Designing a nanobody against an EthD domain-containing protein

The surface this nanobody covers on its target, an EthD domain-containing protein from Pseudomonadota, is made of two helical stretches and the loops beside them. It offers aromatic and small side chains to pack against, next to a run of mostly acidic charges.

Target sequence: MPAAIFVVRATVPDPAQRDAFDRWYRDVHLPDAIKSFGARKAWRVWSLTDPAVHQAMYQFDDTAAMERAVDGEEMKRLIADFNRDWPEVTRTRESFALAQIVGE

Starting nanobody (VHH): QWQLVESGGGLVQAGGSLRLSCTASGFTVSDYRNAWYRQTAGNEREWVAFIIRRNIAFYAKSVKGRFTISRDNAKNTVYLQMNSLKPEDTAVYYCATTKAGEGNSGAKRYWGQGTPVTVSS

Folding the sequences together gives this model.
Amino acid sequence: MPAAIFVVRATVPDPAQRDAFDRWYRDVHLPDAIKSFGARKAWRVWSLTDPAVHQAMYQFDDTAAMERAVDGEEMKRLIADFNRDWPEVTRTRESFALAQIVGE
Amino acid sequence: QWQLVESGGGLVQAGGSLRLSCTASGFTVSDYRNAWYRQTAGNEREWVAFIIRRNIAFYAKSVKGRFTISRDNAKNTVYLQMNSLKPEDTAVYYCATTKAGEGNSGAKRYWGQGTPVTVSS
């Protein structure tokens, strides 16, 4: 089965809170999420065209592993924790089948 | 009904210290994100500090290193320790607690009445 990527796009509307959000994501949330999902790899980016937009990506070995994580109890906990800590930050989510990587 | 009551504001000389308190009723402070905001006349409220799960704290750049947010769960109280105060810290300080909405729907923020702080030169 193809590898899968789960993407969480966040909008941080208050510019004064973006540095705190960045540090929290780095130190607390991304480490918690990759472990909780059992994902193979995780990385995150800030948008260069909209400074409010942050995106985290999680790579899984296949779509079944991704679906178990996204539909599981750990996802519910991660959402609740996020909502409690960052109630003004909205998010969208999308799942992708990995089609191609070229390069290293 | 959720209520927040601030105290501890007043007049202080530059370089001085104050400790603000915010006592909550109707909910347990450790279950939610707690924050301090401040407001000068004619401006929107600005974020000062907040504290999240496991007492992890974050600060606005203008106060980092001088202010400390904390809470005492036994007293159901959130604190803001303000050291090395400057005239530009003069504002009405508000305690806030935010309850997330279901899913990604809107959050509801609860405010105290505010406690005025004046820092004189």

Residues are numbered sequentially along each chain, not by an antibody scheme. On the target, one helical stretch carries A16, Q17, A20, R23, W24 and V28, with D14 in the loop before it. The other carries D81, N83, R84 and D85 and leads into a loop of W86, P87 and E88.

At the start, the binder's framework residue W47 and CDR2 residues F50 and F58 lie against the first stretch, while I52 and R53, also in CDR2, meet the second. Binder R33 in CDR1 and several CDR3 residues reach target P87 and E88.

All structures and binding changes described here come from computer prediction, and none has been measured. Each variant is compared with the reference, meaning the best design so far.

1. R33M, in CDR1, leaves predicted binding about the same. The arginine rests against target P87 and forms a salt bridge with E88, whereas the methionine makes only a main-chain hydrogen bond with target R84. Elsewhere, binder Y37 and T98 gain hydrogen bonds to target D14 and E88, respectively, while binder W47, F50 and A100 lose some packing. The gains may offset the losses, and the starting design remains the reference.

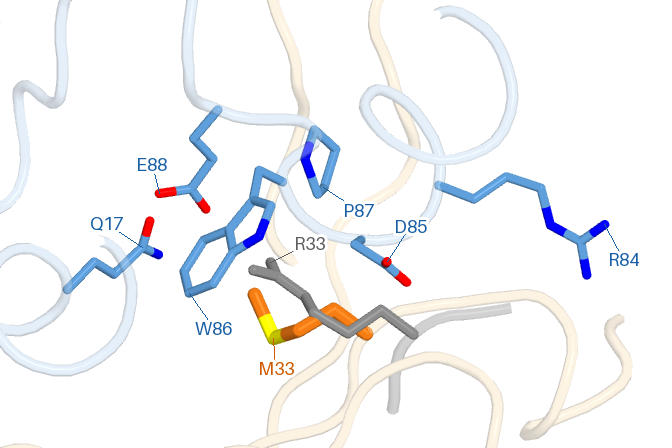
R33M, with the old side chain in gray, the new one in orange, and target residues including R84, P87 and E88 in blue. Only one of the repeated predictions is pictured each time, with dashes for its possible hydrogen bonds; only those that persist from model to model count as bonds in the text.

2. S30T is predicted to boost binding. Neither serine nor threonine at this CDR1 position keeps a steady hold on the target, so direct contacts do not explain the gain. Threonine's branched side chain might help set the shape of the loop. This variant becomes the reference.

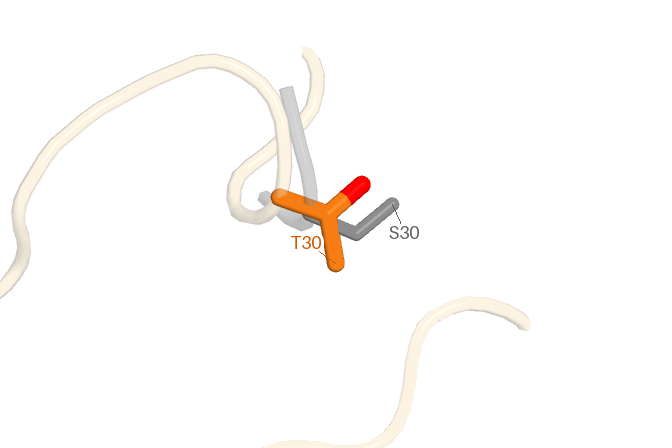
S30T, with no target residue near enough to be drawn.

3. With I52H, in CDR2, predicted binding is much weaker. The isoleucine lies against target W24 and D85, but with histidine the nanobody cannot be placed reliably on the target. A flat, polar ring probably fits poorly where a compact hydrocarbon side chain meets the tryptophan. I52 stays.

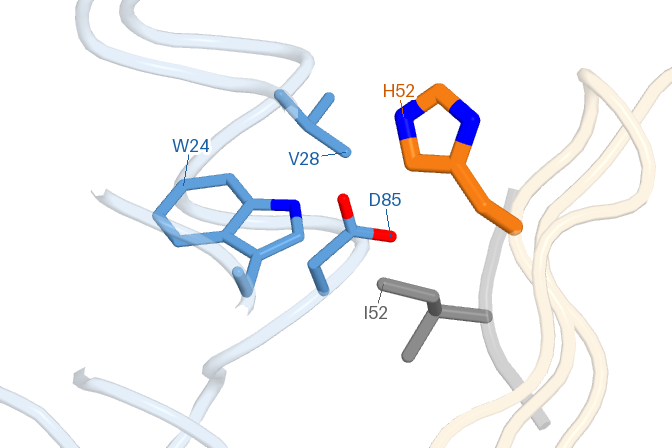
I52H beside target W24, V28 and D85.

4. R33S is predicted to diminish binding greatly. In the reference, the arginine hydrogen-bonds to target Q17, pairs its backbone with that of R84, covers P87 and forms a salt bridge with E88. The serine variant yields no dependable model of the complex and is dropped. Since uncharged methionine is tolerated in variant 1, serine's shortness may matter more than its lack of charge.

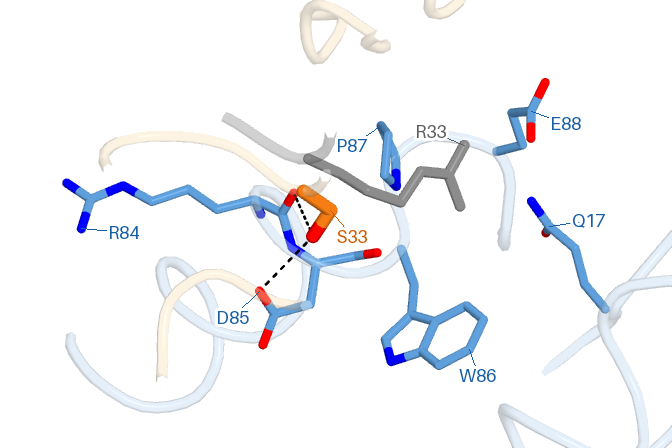
R33S among target Q17, R84, P87 and E88.

5. The R33K variant is predicted to bind more tightly. Lysine preserves the arginine's contacts with target Q17, R84 and P87 and its salt bridge with E88, and it also packs against E88. Its slimmer, flexible chain may settle closer to this loop while still delivering a positive charge. K33 joins T30 in the reference.

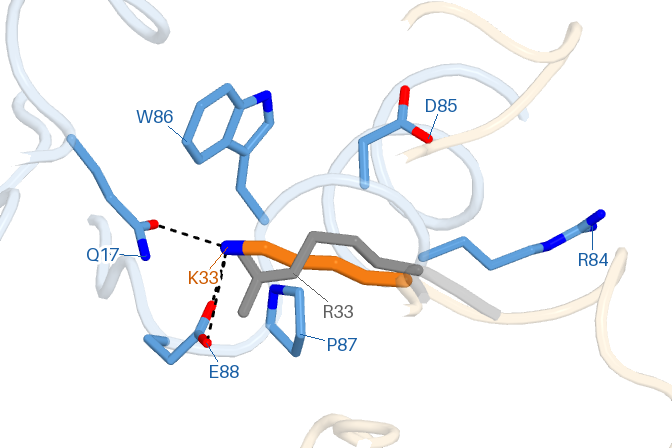
R33K with target Q17 and the segment from R84 to E88.

6. I52R makes predicted binding far weaker. The isoleucine's packing against target W24 and D85 gives way to a complex too uncertain to interpret. Although the acidic D85 is close by, a long, charged side chain does no good here. Taken with the histidine result, this suggests a site suited to a modest nonpolar residue, and I52 is retained.

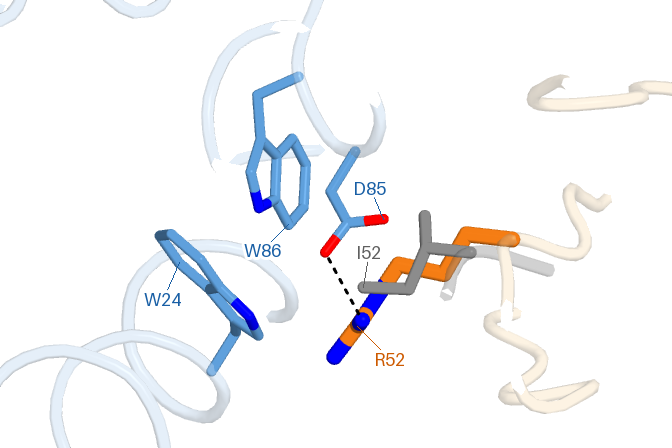
I52R near target W24, D85 and W86.

7. F50M+K99N is predicted to bind more weakly. In CDR2, methionine keeps the phenylalanine's contacts with target Q17 and W86 but misses A20. In CDR3, K99 only grazes target P87, and asparagine has no lasting contact. Binder K33 also loses its hydrogen bonds to target Q17 and R84, although binder Y37 and F58 gain contacts. Losing the aromatic ring is a plausible cause, but the replacements are not tested separately, and neither is kept.

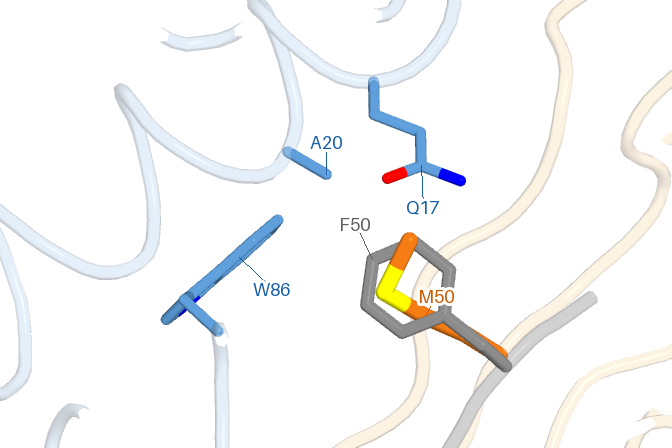
F50M facing target Q17, A20 and W86.

8. Predicted binding falls sharply with R53K. This CDR2 arginine forms salt bridges with target D81 and D85 and hydrogen-bonds to the backbone of D81. Lysine keeps the salt bridge with D81 but loses that hydrogen bond and the bridge to D85, and its charge sits near the positive target R84. Arginine's broad guanidinium group seems able to span the aspartates as a single amino group cannot. R53 stays.

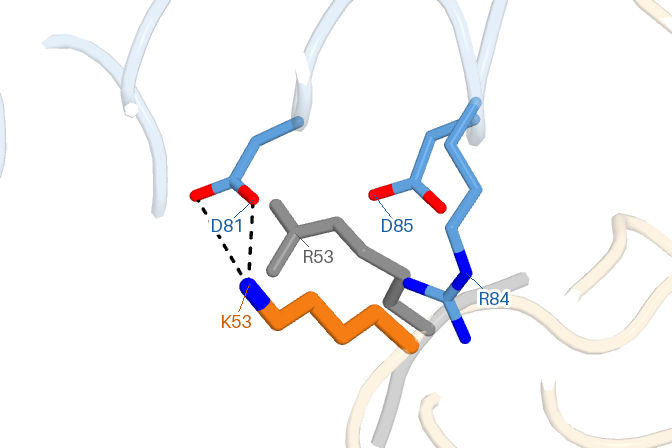
R53K beside target D81, R84 and D85.

9. R54S, at the next CDR2 position, is predicted to weaken binding greatly. The arginine only brushes target V28, yet the serine variant has no reliably modelled placement. So light a contact does not explain so large a loss, and a role in supporting the loop is only a guess. The reference keeps R54.

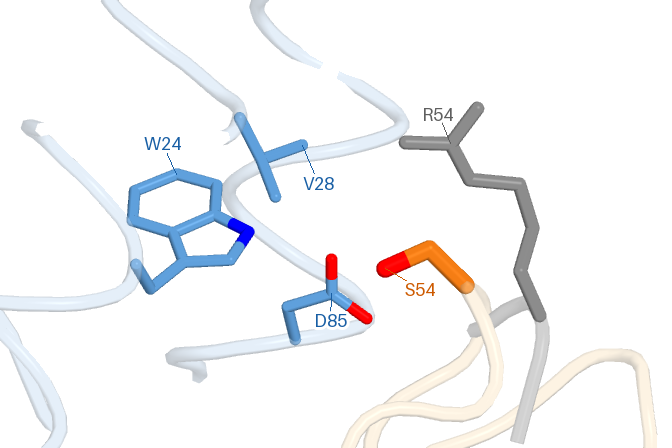
R54S with target W24, V28 and D85.

10. With T98I, in CDR3, predicted binding is stronger. Both residues lie against target P87 and E88, but isoleucine offers more hydrocarbon, which probably suits the proline ring better than a hydroxyl does. The backbones of binder T30 and D31 now hydrogen-bond to target R84, while K33 loses its main-chain bond to that residue. Binder F58 also meets target W24. I98 is carried forward.

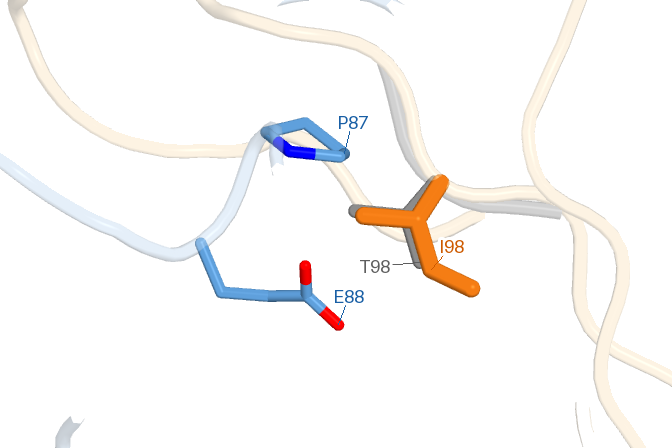
T98I against target P87 and E88.

11. N104Y makes little difference to predicted binding. In the reference this CDR3 asparagine has no consistent partner on the target, whereas tyrosine leans on target N83 and hydrogen-bonds to it. New contacts need not bring a net gain, perhaps because holding a flexible loop still and displacing water also have costs. The reference is unchanged.

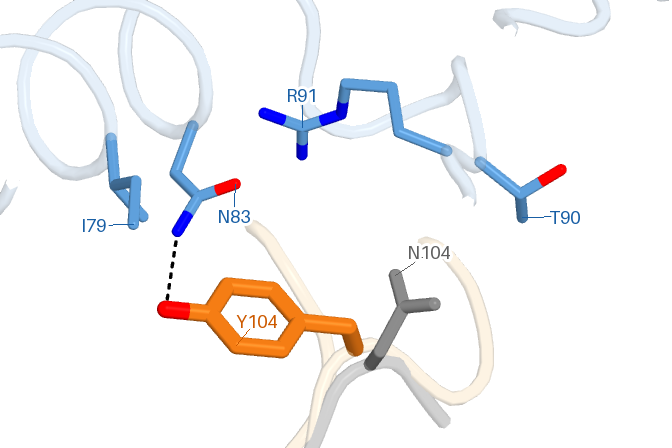
N104Y near target I79, N83, T90 and R91.

12. K33D+A107D is predicted to bind far more weakly. Binder K33 and the CDR3 residue A107 both sit against target P87 and E88, with the lysine supplying a salt bridge. With aspartates at these positions, no trustworthy bound arrangement emerges. Repulsion from E88 is a likely reason, though the share of each replacement is unknown. Both are discarded.

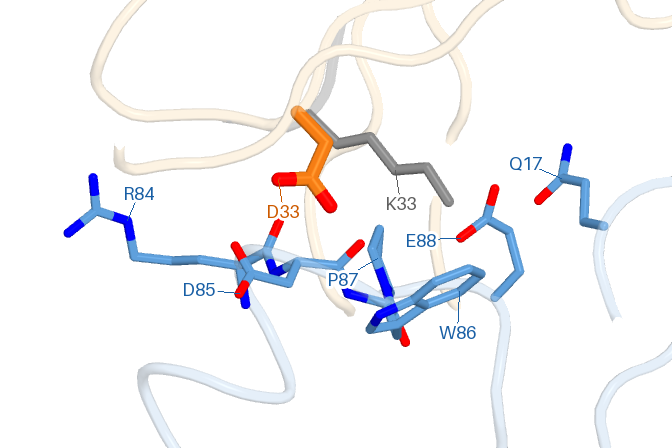
K33D, with the variant laid onto the earlier design's pose, near target Q17, R84, P87 and E88.

13. A107G is predicted to diminish binding. The alanine's packing against target P87 and E88 is exchanged for a main-chain hydrogen bond with P87. Binder A100 also leaves P87, and binder R53 loses its bond to the backbone of target D81, while K33 gains contact with target D85. The alanine's methyl group may both fill space and restrain CDR3, and it is retained.

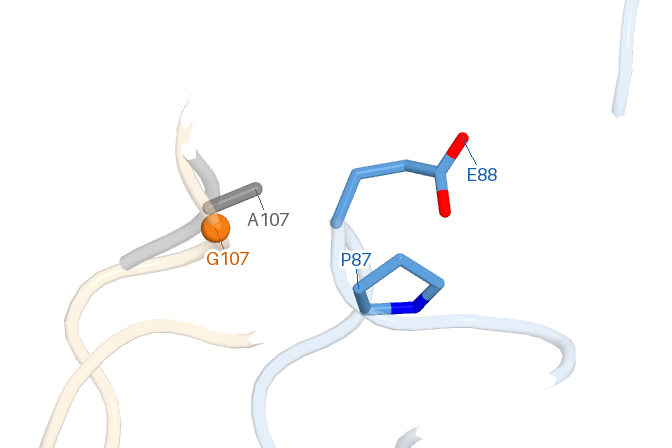
A107G next to target P87 and E88.

14. Predicted binding is essentially unchanged by R109K. In the reference, this CDR3 arginine makes only glancing contact with target E88, and lysine does the same. Keeping the charge at a peripheral site appears to cost little, unlike the same exchange at the closely engaged position 53. R109 stays.

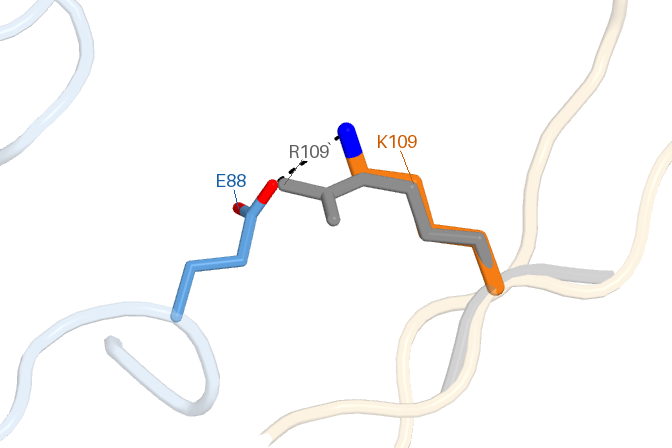
R109K with target E88.

15. For F50L+A100G, predicted binding is much weaker. Leucine still meets target Q17 and W86 but loses the phenylalanine's contact with A20. In CDR3, the alanine rests on target N83 and P87, whereas glycine scarcely reaches P87. Binder I98 also loses its packing against target E88. Both replacements remove nonpolar surface, so either or both could be responsible, and neither is adopted.

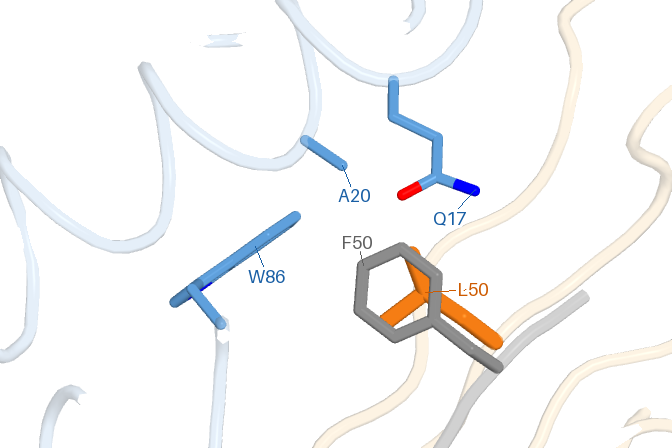
F50L among target Q17, A20 and W86.

16. D31K+N55D is predicted to bind more tightly. In CDR1, the backbone hydrogen bond from D31 to target R84 gives way to a faint contact from lysine. Position 55, in CDR2, has no stable target contact before or after, and binder A100 loses its packing against target P87. The contacts do not account for the gain, and neither replacement can be credited alone. Both enter the reference.

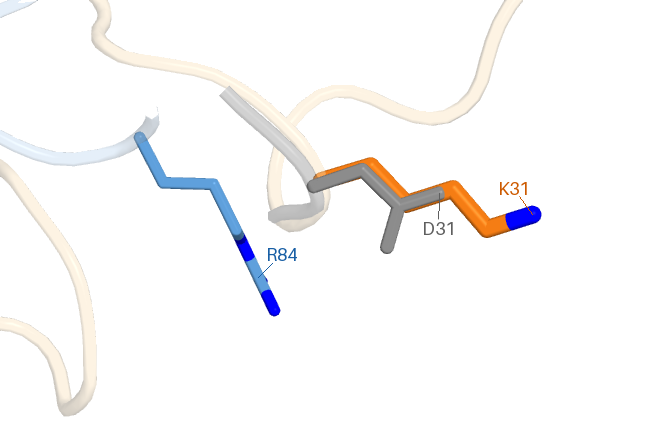
D31K beside target R84.

17. K33M+I98T is predicted to diminish binding severely. In the reference both residues cover target P87 and E88, and the lysine also forms a salt bridge with E88 and a hydrogen bond to the backbone of D85. The variant cannot be positioned with confidence and is dropped. M33 and T98 occur together without penalty in variant 1, but here they undo two earlier improvements, which may explain part of the fall.

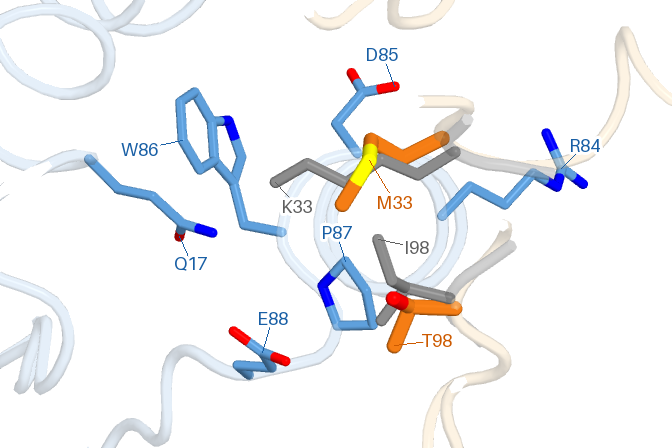
K33M+I98T with target residues including D85, P87 and E88.

18. The I98Y variant is predicted to bind much more weakly. Tyrosine touches target P87 and E88, as isoleucine does, and the backbone of binder G103 gains a hydrogen bond to target N83. However, binder K33 no longer packs against E88. The large ring may crowd this corner, though the contact changes are small for such a loss. I98 remains.

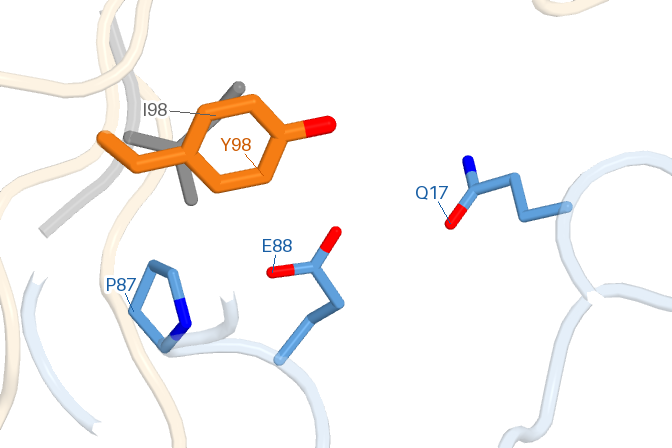
I98Y near target Q17, P87 and E88.

19. F50T leaves predicted binding far weaker. The phenylalanine lies against target Q17 and W86, while threonine hardly reaches Q17. Binder K33 and I52 pick up contacts with target W86 and W24, respectively, but binder I98 loses its packing against E88. A small polar side chain probably cannot fill the space left by the ring, and F50 is kept.

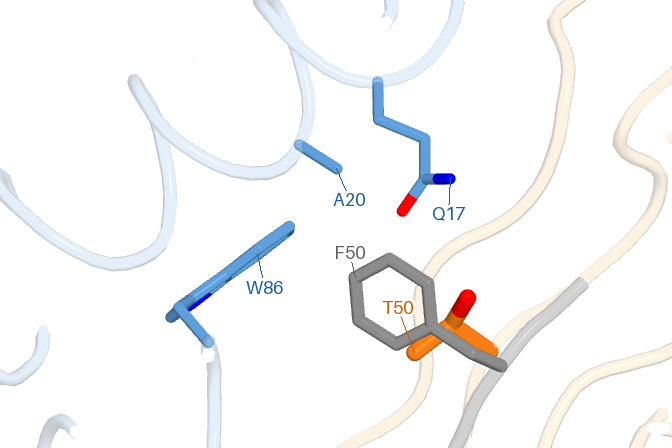
F50T with target Q17, A20 and W86.

The best design overall is variant 16, which carries S30T+D31K+R33K+N55D+T98I. It is predicted to bind far more tightly than the starting nanobody, and its interface is modelled with confidence.

Final sequence: QWQLVESGGGLVQAGGSLRLSCTASGFTVTKYKNAWYRQTAGNEREWVAFIIRRDIAFYAKSVKGRFTISRDNAKNTVYLQMNSLKPEDTAVYYCATIKAGEGNSGAKRYWGQGTPVTVSS

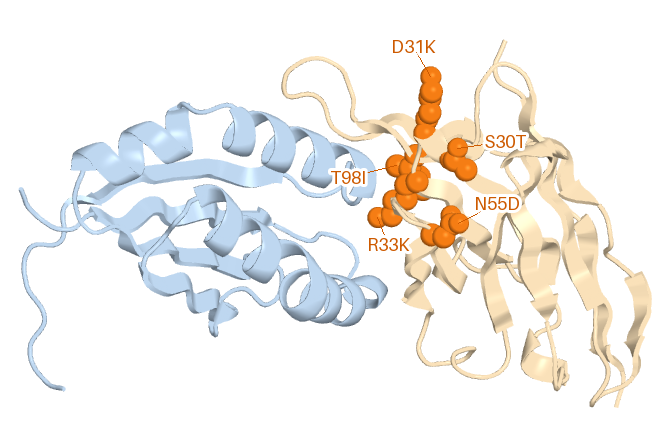
The whole final complex, with the target in pale blue, the binder in pale orange and the side chains that differ from the start as orange spheres.

At the target's P87 and E88 loop, the predictions favor a positive charge surrounded by well-fitted nonpolar groups: lysine at binder position 33, isoleucine at 98 and alanine at 107. At target D81 and D85, they favor arginine specifically at binder position 53, with a compact hydrophobic isoleucine beside it at 52. Against target Q17 and W86, they favor an aromatic phenylalanine at binder position 50. Binder Y37, W47 and F58 complete the modelled contact with the first helical stretch, though no variant tests them. T30, R54 and the K31 and D55 pair are also preferred, for reasons the contacts do not reveal.

The predictions argue against shrinking binder positions 50, 54 and 107, putting a short side chain at 33, or placing a bulky polar one at 52 or 98. They also disfavor aspartates together at 33 and 107, facing target E88, and they give no support to treating lysine as a stand-in for the arginine that spans target D81 and D85.